Minibinder variants against a DUF3168 domain-containing protein from Thalassospira

Target sequence: MSSLDLQKAIVTLLDGVLSCPVYDDVPDDAQYPYVVVDADLVSNSRALDQYRETVMVYLSIWSDYAGRKEVKQIADTIRTATENTRPAMDSGVCENLRFERVTTSKDVDGTTYTGRVTLRAIIRP

Starting binder sequence: MIDFEKMSDREIVLAYLRLFPGEFPEAAPRAAEDLDPAELAEFGFMVKSARHYARRNPKTIARLAAQ

All structures and binding effects described here were predicted by computation, not measured in a laboratory.

With F45L, M46Q and R56Y in place, the binder was predicted to bind far worse than the starting design. F45, in helix 2, had rested against target D38, Y58, L59 and S60, M46 against target R116, and R56 had hydrogen-bonded to the target's A30 backbone. Leucine may cover that patch less well, but the variant could not be placed reliably.

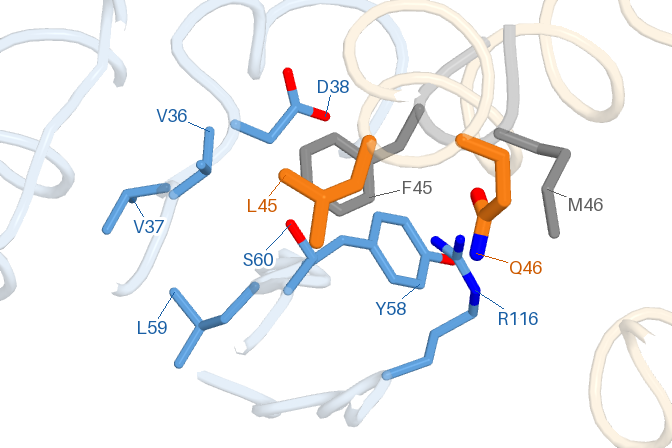
F45L and M46Q overlaid on the earlier pose near target Y58, S60 and R116, with old side chains gray, new ones orange and target residues blue. These views use one predicted model apiece and draw its polar contacts as dashes; the text counts only contacts that most of the models share.

Predicted affinity after E23Q, A38I and S49A fell below that of the current lead, still the starting design. Loop residue E23 had formed a salt bridge with target R116, S49 a hydrogen bond to it, and the A38 backbone a hydrogen bond to target Y58. Glutamine lacks the charge and alanine the hydroxyl, but an uncertain pose left the cause open.

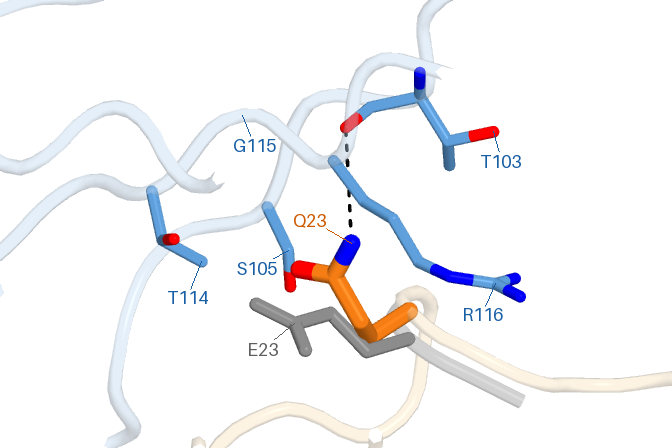
E23Q beside target S105, T114 and R116.

Given Y53M alone, binding was expected to be greatly diminished. This helix 2 tyrosine had leaned on target W62 and hydrogen-bonded to target D107. No dependable pose emerged, but methionine has neither ring nor hydroxyl, so losing one or both probably mattered.

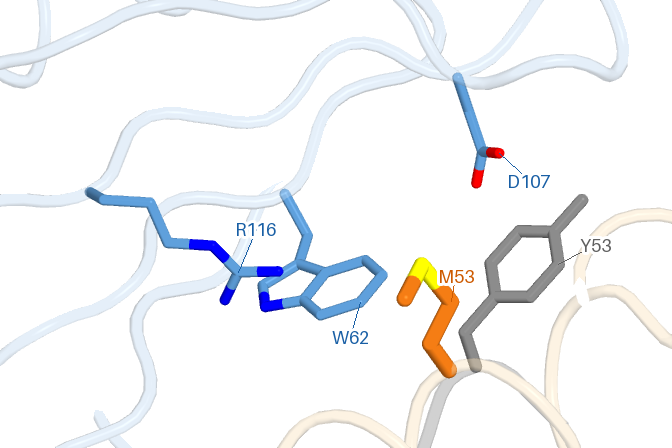
Y53M with target W62, D107 and R116.

With A41S, M46V and S49N, modelled binding came out weaker than for the current lead. A41 had touched target N44, while M46 and S49 met target R116. Branched valine and asparagine both suit helices less well than methionine or alanine, a possible cost, though the variant's placement was too doubtful to tell.

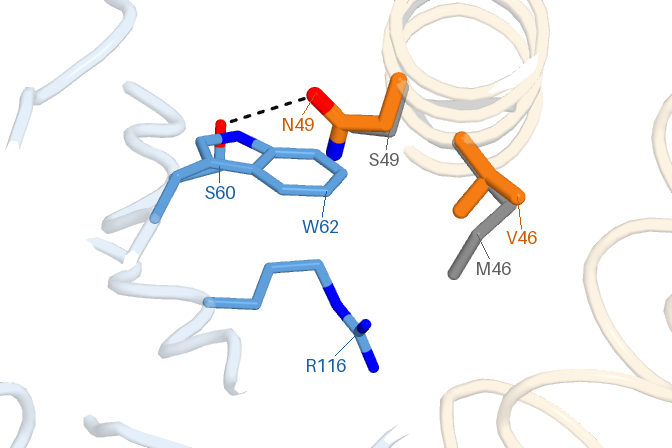
S49N and M46V near target S60, W62 and R116.

Carrying Y16R and E23P, the binder was predicted to bind far worse. Y16, in helix 1, had lain against target W62, and E23 had engaged target S105, T114 and R116. Arginine brings charge to an aromatic contact and proline restricts the loop. Either might have hurt, and no reliable complex was obtained.

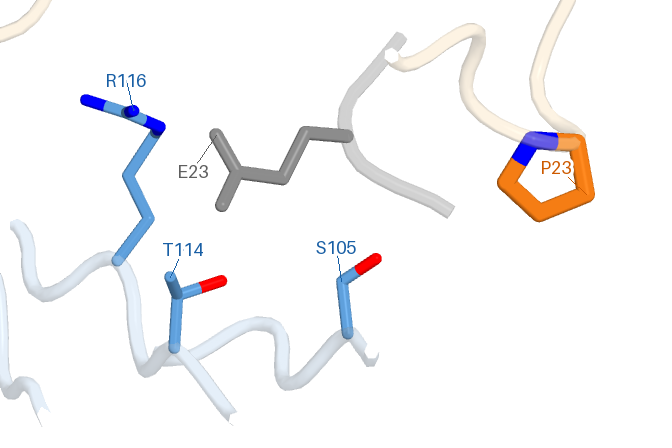
E23P overlaid on the earlier pose beside target S105, T114 and R116.

Computed affinity following Y16E, R18D and R63K dropped sharply. Besides the Y16 contact with target W62, R18 had grazed target V108, and R63 in helix 3 had paired with target D109. The new acids may have been unwelcome near the target's acidic D107–D109 loop, although the pose was unresolved.

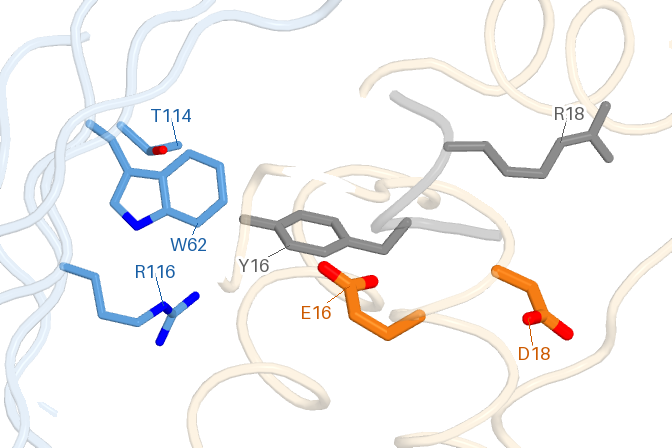
Y16E and R18D overlaid on the earlier pose with target W62, T114 and R116.

Given L19V, binding was expected to improve, and this variant became the current lead. The helix 1 residue kept its backbone hydrogen bond with target V108, while its side-chain contact shifted from target D109 to D107. Binder Y53 gained packing against target D107 and T112, and F45 against R116. Lost were the Y16 and P21 contacts and the R55 salt bridge to target D28. The shorter side chain may have let the binder settle more snugly against the target loop.

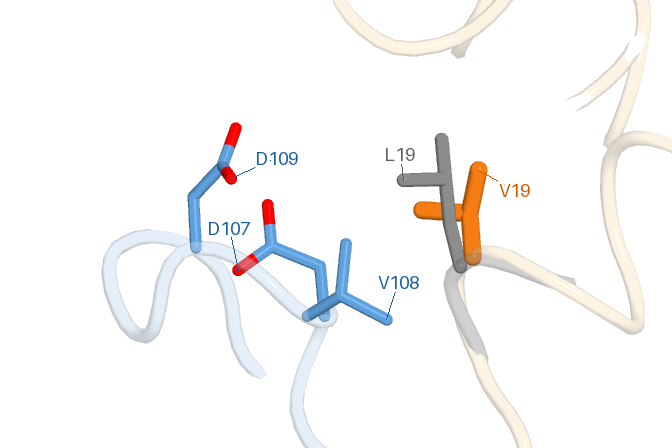
L19V next to target D107, V108 and D109.

With E23A and F24Y, predicted binding came out stronger, and both edits joined L19V in the current lead. A23 gave up the glutamate's side-chain bonds but hydrogen-bonded to target R116 through its backbone. Y24 lay against that arginine, whereas F24 had made no lasting contact. Binder E26 and E42 formed salt bridges with R116, while F45, M46 and S49 lost touch with it, and Y16 regained target W62. A small residue at 23 may have made room for this arrangement, but neither edit was tested alone.

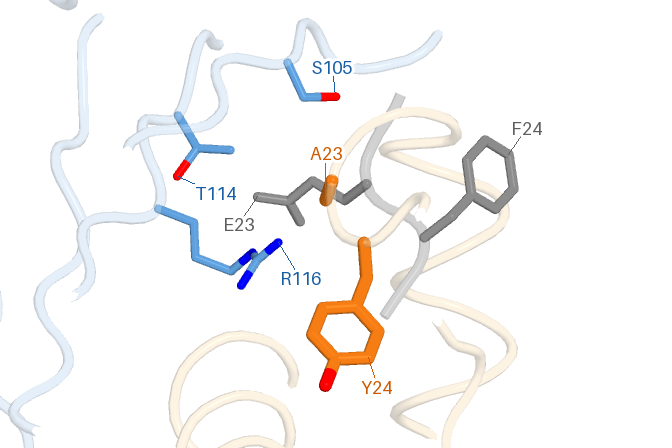
E23A and F24Y with target S105, T114 and R116.

With Y16F, R56L and R63E in place, the binder was modelled as binding far worse. Y16 had touched target W62, R56 had hydrogen-bonded to the backbone of target P27, D28 and A30, and R63 had paired with target D109. Leucine cannot donate those bonds and glutamate would repel the aspartate. Both explanations remained tentative without a trustworthy pose.

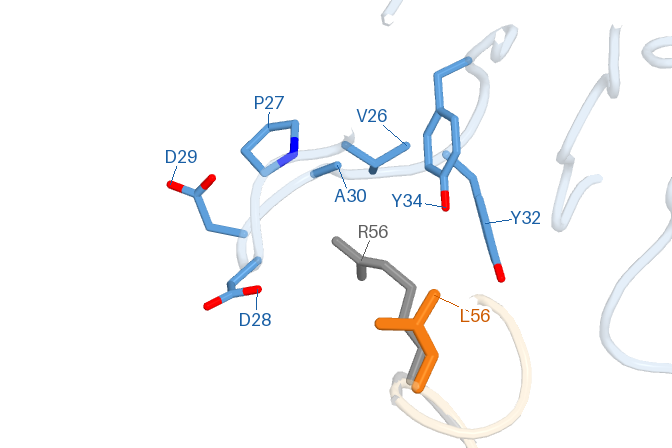
R56L beside target V26 to A30, Y32 and Y34.

Predicted affinity after F20L decreased steeply. Loop residue F20 had spanned target W62, S105, K106, D107, T112 and T114, and leucine no longer reached W62 or T112. Binder Y16 also lost W62, and K48 its bonds to target D24 and V37. The broad ring apparently helped seat the rest of the interface.

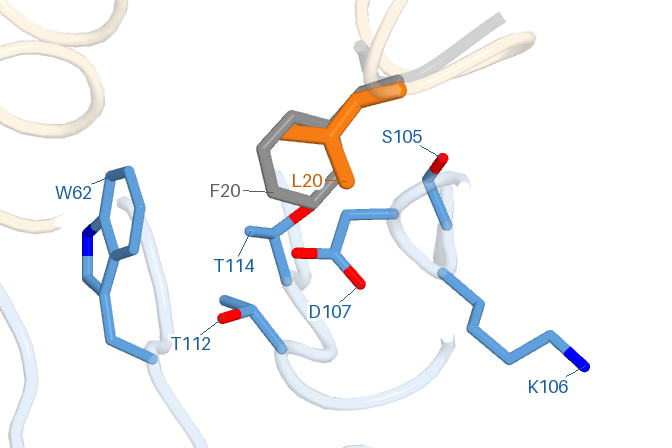
F20L among target W62, S105 to D107, T112 and T114.

Given A23I and R56F, binding was expected to be much diminished. A23 had made a backbone bond to target R116, and R56 had bonded to the target loop around A30. Isoleucine might crowd the first site, and phenylalanine offers no side-chain donor for the second, but the binder's position was uncertain.

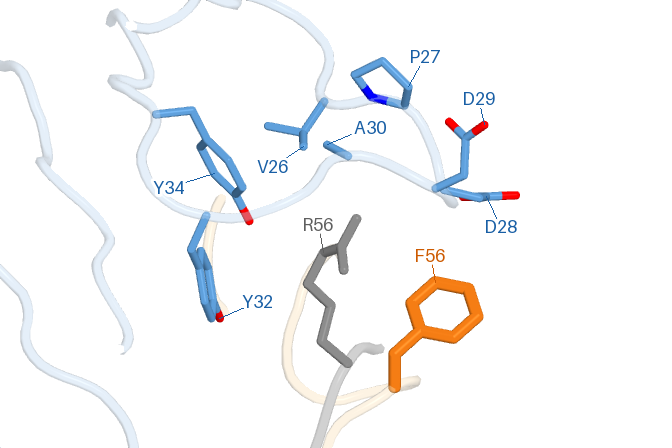
R56F overlaid on the earlier pose near target V26 to A30, Y32 and Y34.

With A27Y, A38E and E39L, computed binding came out far stronger, and all three were carried into the current lead. A38 had only brushed target R46 and Y58, and neither the other old residues nor the new ones touched the target consistently. The contacts did not explain the gain, though these loop edits might have steadied the binder's own fold.

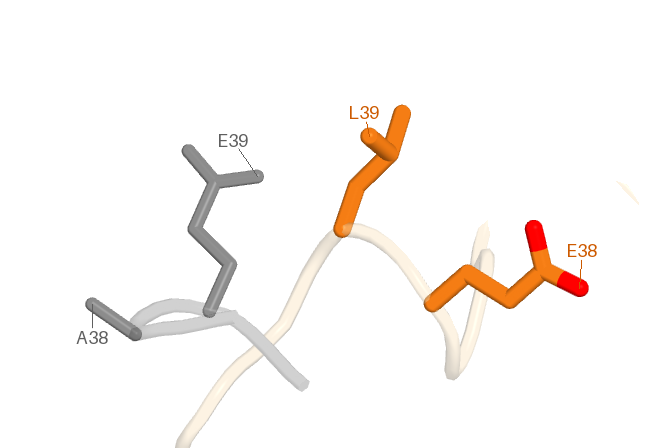
A38E and E39L, with the old binder overlaid on the new pose and no target residue close enough to draw.

Bearing Y16L and E42L, the binder was predicted to bind far worse. L16 still touched target W62, but L42 lost the glutamate's contact with target Y58 and its salt bridge to R116. Binder F45 slipped off target L59 and S60, and G22 lost its bond to S105, while S49 and H52 gained contacts with target W62 and A30, respectively. The missing charge was a plausible cause, though not isolated.

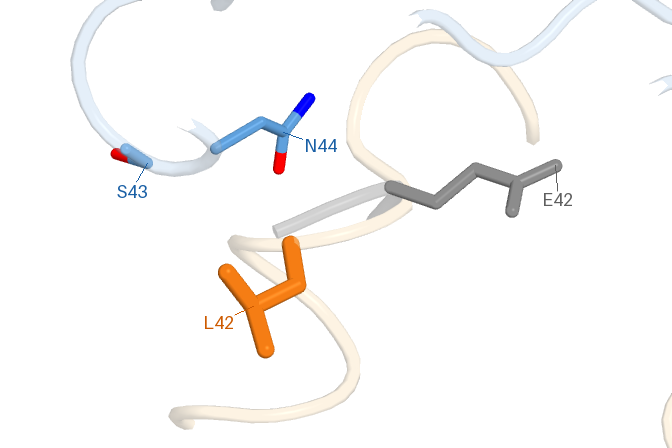
E42L near target S43 and N44, with the old binder overlaid on the new pose.

Modelled affinity following V19Q and R63H fell far below that of the current lead. V19 had fitted against target D107, and R63 had formed a salt bridge with target D109. Glutamine is longer and more polar than valine, and histidine is short and mostly neutral. Either might fit this loop poorly, but no convincing pose was found.

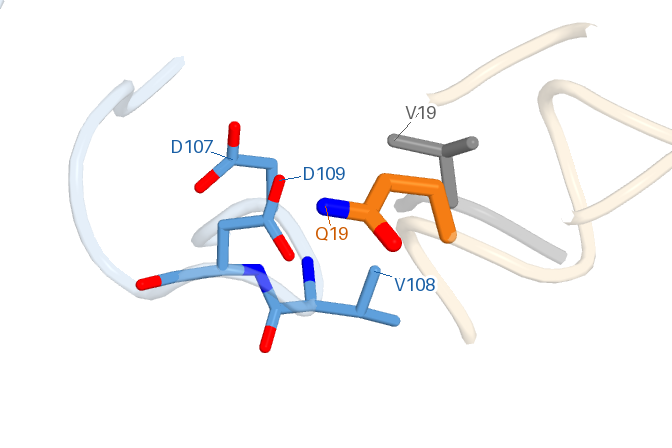
V19Q overlaid on the earlier pose beside target D107, V108 and D109.

Given G22E, much weaker binding was expected. The loop glycine had hydrogen-bonded through its backbone to target S105, whereas glutamate merely skimmed target T103. Binder T60 also lost its hydrogen bond to target D109. Glycine probably allowed a backbone shape or close approach that glutamate could not match.

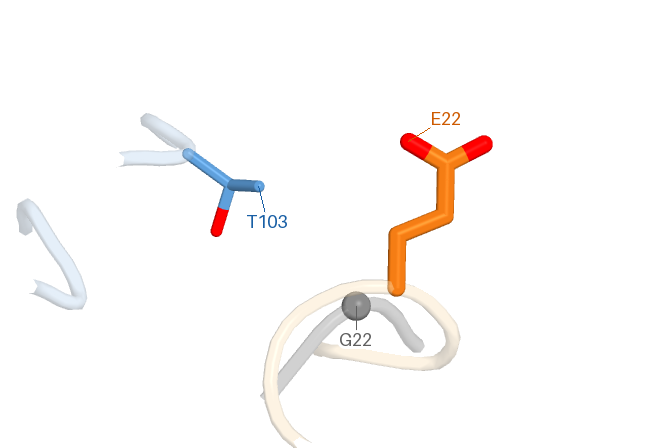
G22E near target T103, with the old binder overlaid on the new pose.

With P21I, Y24M and F45L, predicted binding came out far weaker. P21 had lightly touched target S105, K106 and V108, Y24 had rested on target R116, and F45 had covered target V36 to D38 and Y58 to S60. Losing aromatic surface and proline's rigidity could each have contributed, and the pose was too uncertain to separate them.

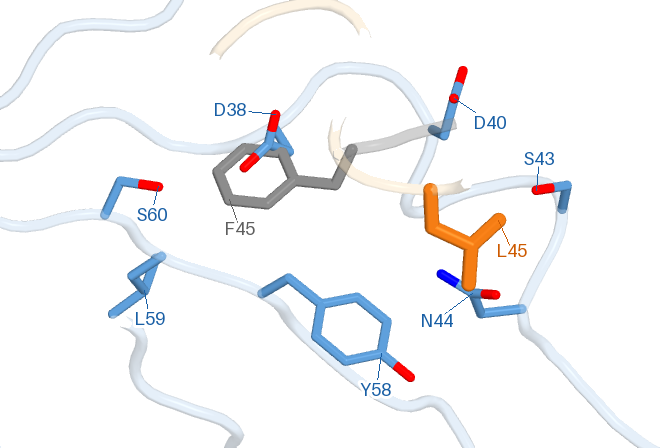
F45L with target D38, D40, S43, N44 and Y58 to S60.

The best design overall carried L19V, E23A, F24Y, A27Y, A38E and E39L. It had a confidently modelled interface and was predicted to bind far better than the start.

Final binder sequence: MIDFEKMSDREIVLAYLRVFPGAYPEYAPRAAEDLDPELLAEFGFMVKSARHYARRNPKTIARLAAQ

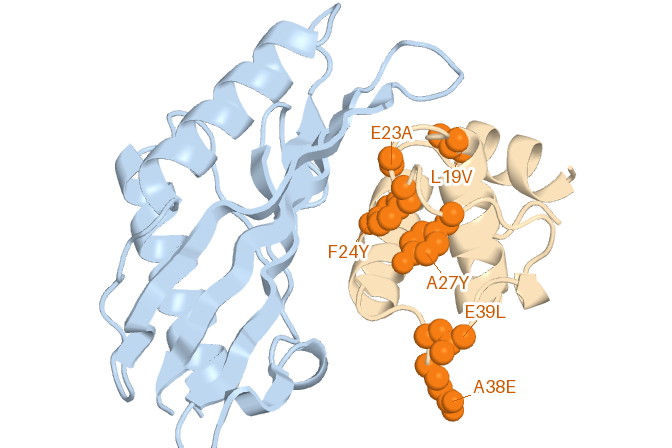
The final complex, with the target pale blue, the binder pale orange and side chains that differ from the start as orange spheres.

The predictions favored aromatic binder residues over the target's exposed strands. F20 and Y53, near target W62 and D107, had the clearest support, since each was replaced alone at great cost. F45 over target Y58 to S60, and Y16 and H52 against W62, extended that surface, with less direct evidence. Small residues suited the target's S105–V108 stretch and nearby R116: valine at binder position 19, glycine at 22 and, with Y24, alanine at 23.

Around this core, the favored design matched charges, with binder E26 and E42 at target R116, K48 at target D24 and R63 at target D109, while R56 donated hydrogen bonds near target A30. Y27, E38 and L39 were favored as a set despite making no steady contact. The predictions argued against aliphatic replacements at 20 or 53 and glutamate at 22. Less certainly, because those edits came in groups, they also disfavored shrinking F45 or replacing Y16, E42, R56 or R63.